Target, a bacterial ApeI dehydratase-like domain-containing protein: MIKHPKLLASEISADKSECILEIYIPKEIIFFLGHFADTPILPGVVQVDWAIYFSEKLMDINKNNIRDIPQVKFTQVIFPDTQLFLSLKRENNKIRFRYFDEINIYSLGIFKI

Starting nanobody (VHH): QVQLQESGGGLVQAGGSLRLSCAASGRNPLLKAVGWFRQAPGKEREFVAAVELRSDNTYNADSVKGRFTISRDNAKNTVSLQMNSLKPEDTAVYYCAATPVVGSNPLKYLYWGQGTQVTVSS

The two are predicted to dock like this:
């Protein structure tokens, strides 16, 4: 059961305030099952959850301190088998995240920590 | 951690020239391009030029083609913007920035310098 993207590469700043991830989203991810089965897409809430997950795993963020609803803008749909970047940057008491590749910006968001 | 610092801004008469430099410290092997953006008062940040770090391919916004030349010096880890035939509308704060993907969209640029003021008087 696959719940997270494949991490192809990562660069984490020495103070862990900045992180760039290159990720691949396999079609076998559980979130594609039963969600628009003929045109599966990556749910927006999953994109937020992954940003939080990697922040906790790689940037010393305690996810239990996240109290507010994240501010998120979704601009392009993410399909299975997409390879893209996820950037995470700590700005004081916030984490900014961006999903993008050379062609698209897929989503942008901020959550408080 | 990558840090970017611009230099070379200042006041210049219309028709004059300036050379901006962007010094980079640190390394991030996922970064593939360095670009220049500018922001005039009351306007959004706009793309000026970019250079790919491996190929040295360059890209210019239409508004500066023929006047501005971006180049890099790999040995000094710097990227420069030669600005010729300056016009009052080139007045802005100029920023260098770095990205894992080349392009004109500032939202894909992940590291930014503090900016340097360029003022072109008529």
């Amino acid at each position: 059961m696959i719940k997270h993207p494949k991490l192809l590469a990562s660069e984490i700043s020495a103070d862990k305030s900045e992180c760039i991830l290159e990720i691949y989203i396999p079609k076998e991810i559980i979130f594609f099952l039963g969600h628009f089965a003929d045109t599966p897409i990556l749910p927006g809430v999953v994109q937020v959850d992954w940003a939080i997950y990697f922040s906790e795993k790689l940037m010393d963020i305690n996810k239990n301190n996240i109290r507010d609803i994240p501010q998120v803008k979704f601009t392009q749909v993410i399909f299975p088998d997409t390879q893209l970047f996820l950037s995470l940057k700590r700005e004081n008491n916030k984490i900014r995240f961006r999903y993008f590749d050379e062609i698209n910006i897929y989503s942008l968001g901020i959550f408080k920590i | 951690q990558v840090q970017l610092q611009e230099s070379g801004g200042g006041l210049v008469q219309a028709g004059g020239s300036l050379r901006l430099s962007c010094a980079a410290s640190g390394r991030n092997p996922l970064l593939k391009a360095v670009g220049w953006f500018r922001q005039a008062p009351g306007k959004e940040r706009e793309f000026v030029a970019a250079v790919e770090l491996r190929s040295d391919n360059t890209y210019n916004a239409d508004s500066v083609k023929g006047r501005f030349t971006i180049s890099r010096d790999n040995a000094k880890n710097t990227v420069s913007l030669q600005m010729n035939s300056l016009k009052p509308e080139d007045t802005a704060v100029y920023y260098c920035a770095a990205t894992p993907v080349v392009g004109s969209n500032p939202l894909k640029y992940l590291y930014w310098g503090q900016g340097t003021q360029v003022t072109v008087s008529s």

The site is a patch of target strands (A9, S10, E11, E18, I20, E22, F85, S87, R98, F100, L108) and neighboring loops (S13, A14, D101 through I105). The nanobody's CDR1 lies over target A9 to E11 and I20, while CDR3 covers target F85, F100 and their surroundings. Numbering runs sequentially along each chain, without an antibody scheme. All structures and binding effects here are computed, and confirming them would take experiments. Each candidate is built from, and compared with, the best design so far, called the parent.

We begin with N28S in CDR1, where the asparagine rests against target E11. The change is predicted to be harmless, with no clear gain, so the parent stays. Serine hydrogen bonds to E11, and the backbone of nanobody L30 now does too. Extra hydrogen bonds need not pay off, perhaps because the polar groups must give up water to form them.

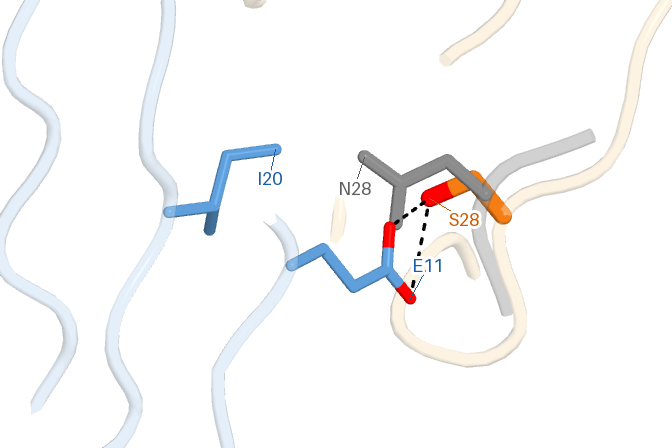
N28S beside target E11 and I20, with the old side chain in gray, the new one in orange and target residues in blue. Only one of the repeated predictions is pictured each time, with dashes for its possible hydrogen bonds; the text counts only contacts that most of the models share.

N28K replaces the same asparagine, next to target E11, with a positive charge. This is expected to hurt, and it is dropped. Lysine still lies against the glutamate, but no salt bridge appears. The contacts don't explain the loss, though a long, flexible side chain may suit this spot less than a short polar one.

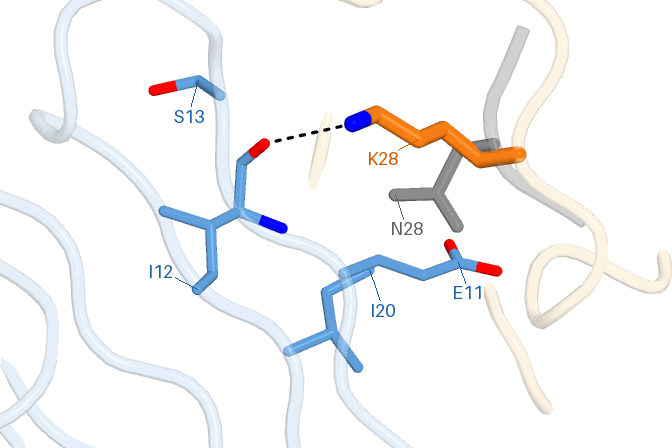
N28K with target E11, I12, S13 and I20.

L30F+P100W+Y111H spans two loops. In the parent, L30 touches target A9, S10, E11 and I20, P100 sits on target F85 and F100, and Y111 contacts target E18 and I20, hydrogen bonding to the glutamate. The combination is predicted to be very harmful. No reliable bound structure emerges. Two larger rings could crowd the interface, but the changes can't be judged separately.

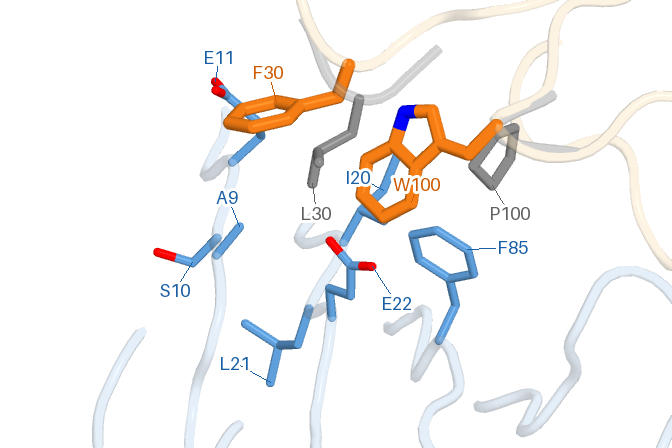
L30F and P100W laid onto the parent's pose, with target A9, S10, E11, I20, L21, E22 and F85.

P100M+K108G+L110R changes three CDR3 residues that all touch target F100. P100 also meets target F85, and L110 meets target I20 and S87. K108 lies along target I105 and hydrogen bonds to the target backbone at D101 and E102. Together the changes are expected to hurt badly, and the nanobody can't be placed with confidence. Losing the lysine's bonds, putting a charge on a greasy patch and removing a rigid proline are all plausible causes.

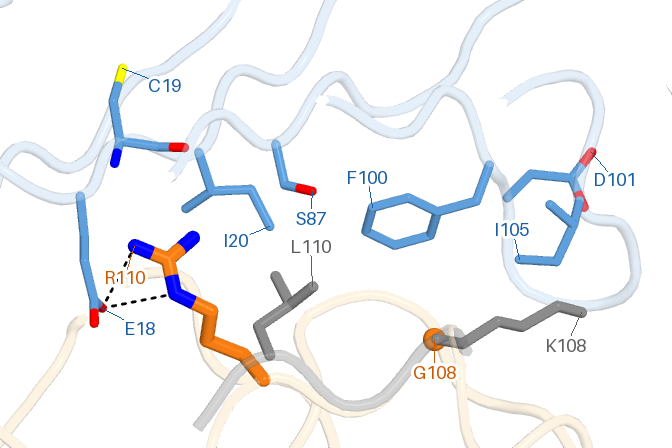
L110R and K108G near target E18, C19, I20, S87, F100, D101 and I105.

V101I adds one carbon to a CDR3 valine that nestles against target F85, F100, D101 and E102. Conservative as it looks, it is predicted to be very harmful. The binding mode becomes too uncertain to read contacts from. A reasonable inference is that valine already fills the available space.

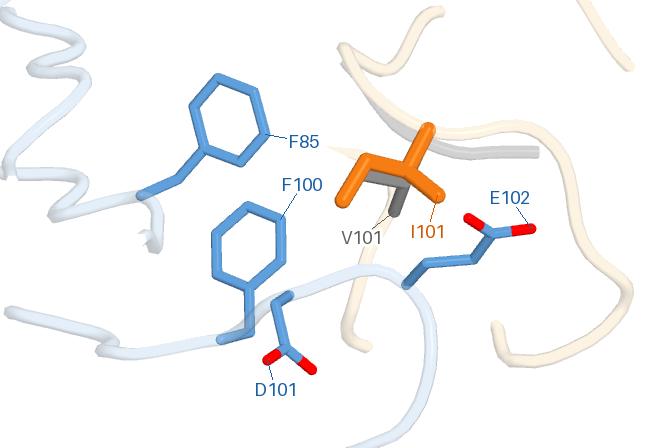
V101I with target F85, F100, D101 and E102.

The next candidate is N105S+K108S+Y111H. Nanobody N105 only grazes target I105, K108 makes its contacts with target F100 and I105 and its bonds to the D101 and E102 backbone, and Y111 meets target E18 and I20. The set is expected to hurt severely, leaving no dependable pose. Serine is probably too short to do the lysine's job, although this candidate doesn't isolate that change.

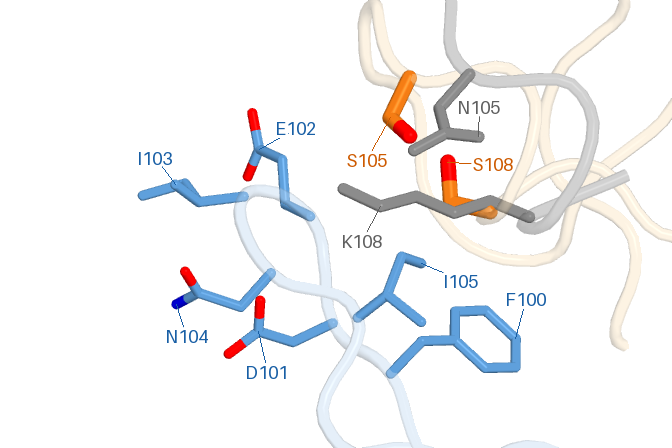
K108S and N105S beside target F100 through I105.

T99S removes a methyl group near the start of CDR3, from a residue with no lasting target contact. It is predicted to be helpful, and this candidate becomes the parent. Serine doesn't engage the target either, so any benefit is presumably indirect. It may let the adjacent nanobody P100 and V101 settle more comfortably.

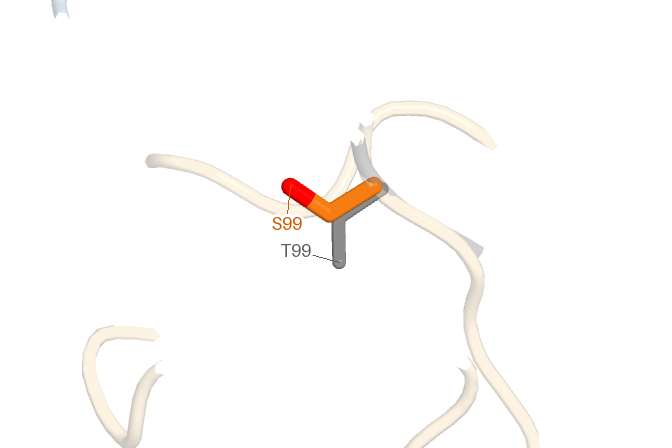
T99S, with no target residue close enough to draw.

V101Y puts an aromatic ring in place of the valine that contacts target F85, F100, D101 and E102. This is expected to hurt a great deal and is discarded. Tyrosine touches the same four residues, but things shift around it: nanobody L107 loses target I105, while nanobody Q1 and L30 pick up target S13 and F85, respectively. As with isoleucine, the likely problem is more bulk than the spot can take.

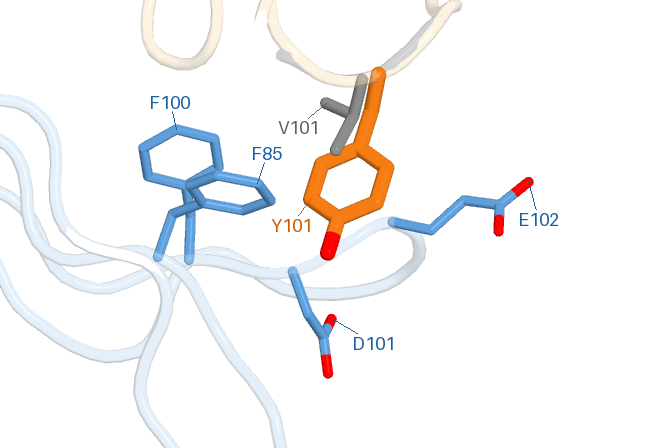
V101Y with target F85, F100, D101 and E102.

K108L, on its own, replaces the lysine that lies on target F100 and I105 and bonds to the target backbone at D101 and E102. The swap is predicted to be very harmful. Leucine keeps both packing contacts, and nanobody L110 gains one with target R98, but the hydrogen bonds are gone. Lysine appears to do two jobs here, with its carbon chain covering nonpolar surface and its amine donating to backbone carbonyls. Leucine can do only the first.

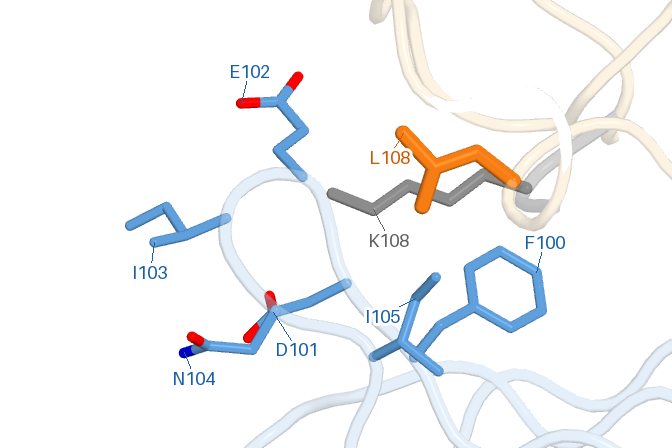
K108L beside target F100 through I105.

Over in CDR2, E52S removes a charge from a position that has no regular contact with the target. It is predicted to be harmless but no improvement, so it isn't kept. Serine also stays clear of the target, which probably explains the indifference. Nanobody L110 again reaches target R98.

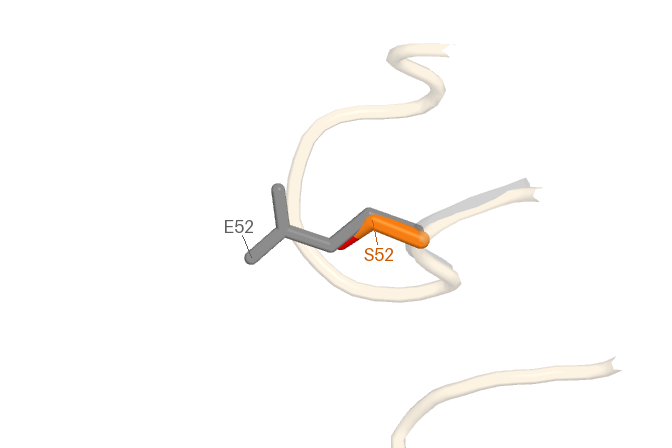
E52S, with no target residue near enough to show.

L107N changes a CDR3 leucine whose backbone hydrogen bonds to target R98 and which packs against target I105. Expect this one to hurt considerably. Asparagine retains both contacts, while nanobody L110 gains target R98 and nanobody L30 loses target A9. Those small differences don't fully account for the result. A polar amide may be a poor neighbor for isoleucine, or the leucine may help hold CDR3 in shape.

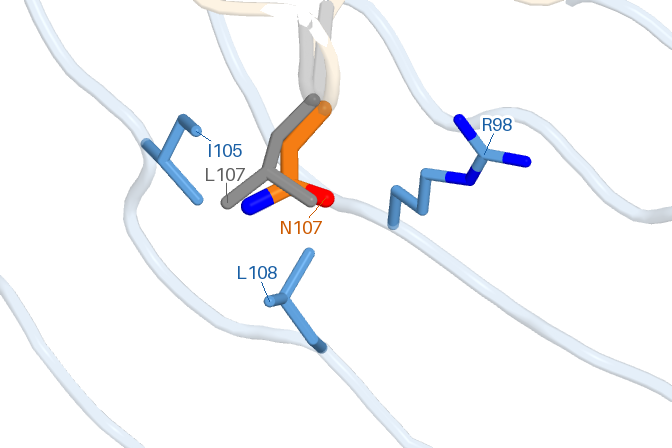
L107N with target R98, I105 and L108.

D56G strips the side chain from a CDR2 aspartate that sits off the interface. It is expected neither to help nor to hurt, and the parent is unchanged. Glycine makes no steady contact, and the one addition is nanobody L110 meeting target R98. That contact has now accompanied both neutral and harmful predictions, so it says little about quality.

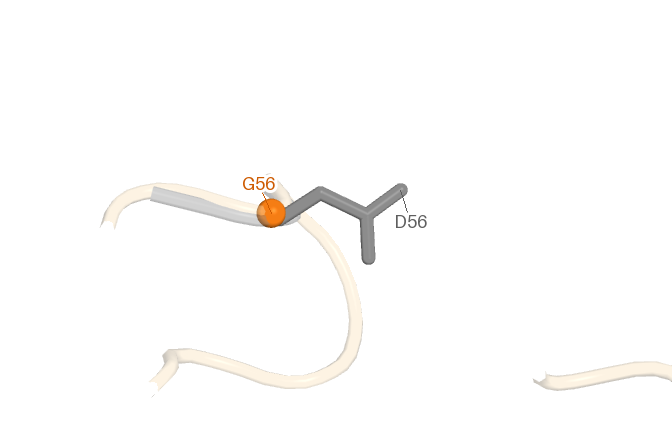
D56G, with no target residue in drawing range.

V34T gives a CDR1 valine, also without a persistent target contact, a hydroxyl in place of a methyl. The change is predicted to be harmless, though it earns no place in the parent. Threonine stays away from the target and has nearly the same shape, which is probably why little happens.

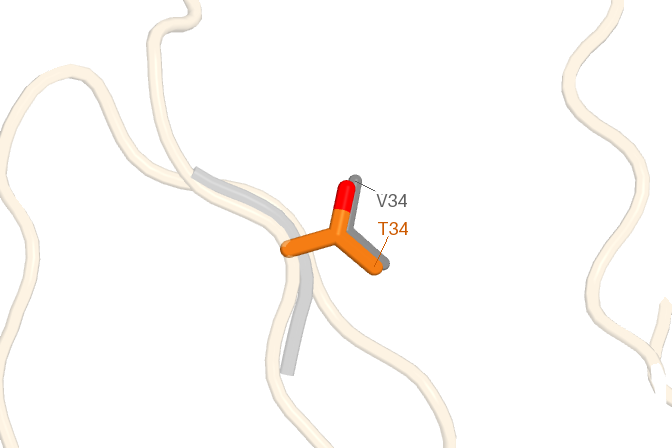
V34T, with no target residue close by.

Y111V removes the ring that, in the current parent, leans on target E18 and hydrogen bonds to it. This too is predicted to be harmless, and the parent keeps its tyrosine. Valine has no steady target contact at all, so the interaction with E18 seems dispensable. An exposed hydrogen bond at the rim may be worth little more than a bond to water.

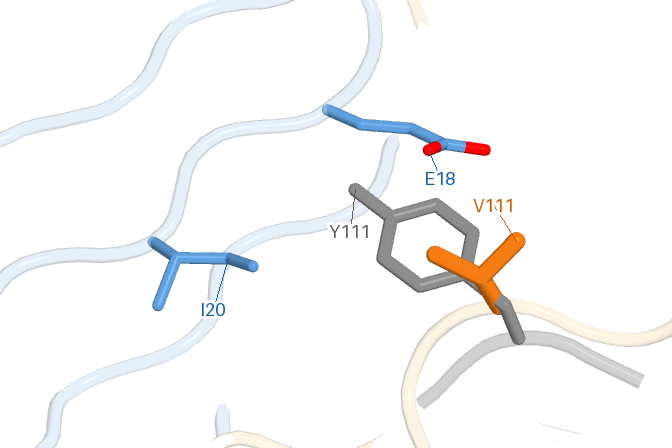
Y111V with target E18 and I20.

D56G+G103S+P106E pairs the earlier CDR2 change with two in CDR3, all at positions lacking steady target contacts. The combination is expected to help, and it becomes the parent. None of the new residues settles against the target, so contacts don't explain the gain. D56G alone was neutral, which points to the CDR3 changes or to a joint effect, possibly on loop shape. No single change can take the credit.

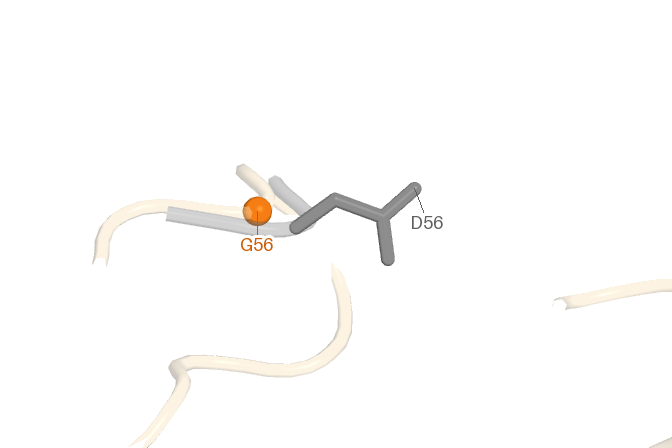
D56G, one of this candidate's changes, with no target residue close enough to draw.

P100V replaces the CDR3 proline that rests on target F85 and F100. Although the size is similar, it is predicted to be very harmful, and no convincing complex forms. Proline both restrains the backbone and offers a compact ring to aromatic neighbors. Valine probably can't reproduce that geometry, and the methionine and tryptophan tried in combination would face the same problem.

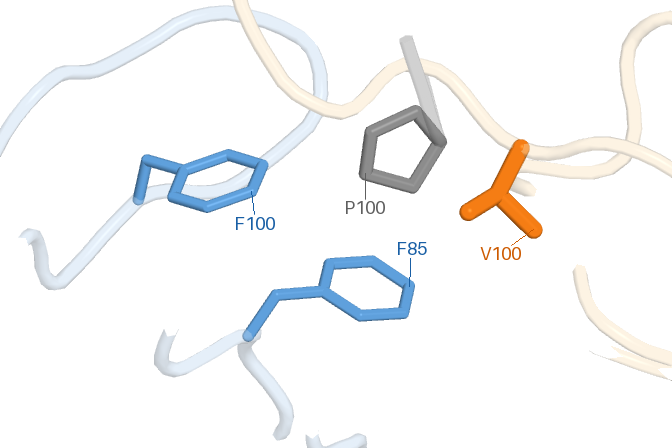
P100V with target F85 and F100.

In P29W+L30V+V101H, the outgoing P29 touches target E11, L30 covers target A9 to E11 and I20, and V101 meets target F85 and F100 to E102. This candidate is expected to hurt badly, and its placement on the target is unresolved. Histidine fits the pattern of larger residues faring poorly at nanobody position 101, but the two CDR1 changes could also contribute.

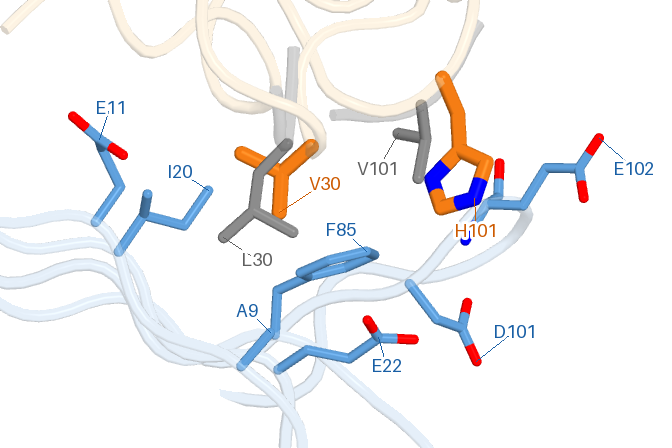
L30V and V101H with target A9, E11, I20, E22, F85, D101 and E102.

R54K trades one positive residue for another at a CDR2 position with no stable target contact. It is predicted to be harmless, without an advantage, and is not adopted. Lysine also stays off the target, consistent with CDR2 having little direct role.

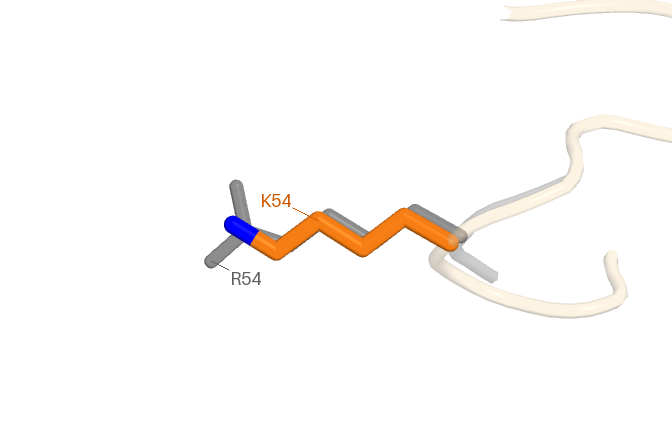
R54K, with no target residue near enough to draw.

The best design overall carries D56G+T99S+G103S+P106E: QVQLQESGGGLVQAGGSLRLSCAASGRNPLLKAVGWFRQAPGKEREFVAAVELRSGNTYNADSVKGRFTISRDNAKNTVSLQMNSLKPEDTAVYYCAASPVVSSNELKYLYWGQGTQVTVSS

It is predicted to bind far better than the starting nanobody, with a confidently modelled interface, even though none of the four changed residues steadily touches the target. Most original contacts remain. Nanobody Q1 now hydrogen bonds to the target A14 backbone instead of resting on S13. The backbone of nanobody Y109 joins that of L107 in bonding to target R98, while L107 no longer packs on target I105.

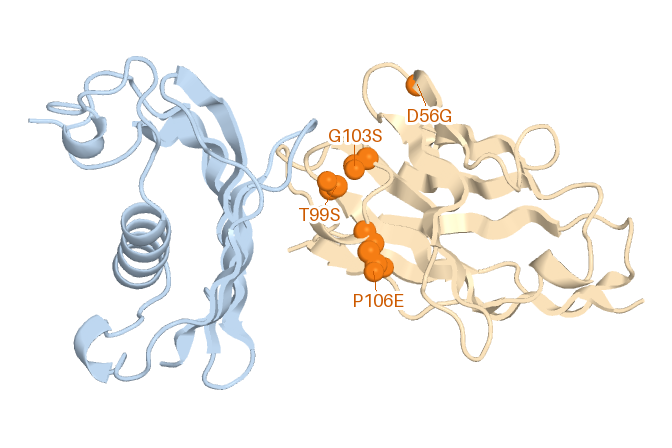
The whole final complex, with the target in pale blue, the nanobody in pale orange and side chains that differ from the start as orange spheres.

For this target, the predictions favor a compact, largely nonpolar CDR3 surface over target F85 and F100. On the nanobody, that means proline at 100, valine and nothing bulkier at 101, and leucine rather than a polar residue at 107. Position 108 is best served by lysine, which can lie along target F100 and I105 while hydrogen bonding to the target backbone at D101 and E102. Nanobody L30 and L110 cover target I20 and look worth keeping, though they were only changed in combinations.

The rim is more forgiving: nanobody position 28 accepts a short polar residue but not lysine, and 111 can do without its bond to target E18. The predictions argue against enlarging or replacing the central contact residues, and against treating extra contacts as progress in themselves. They favor preserving that core and tuning the nearby CDR3 positions that don't touch the target.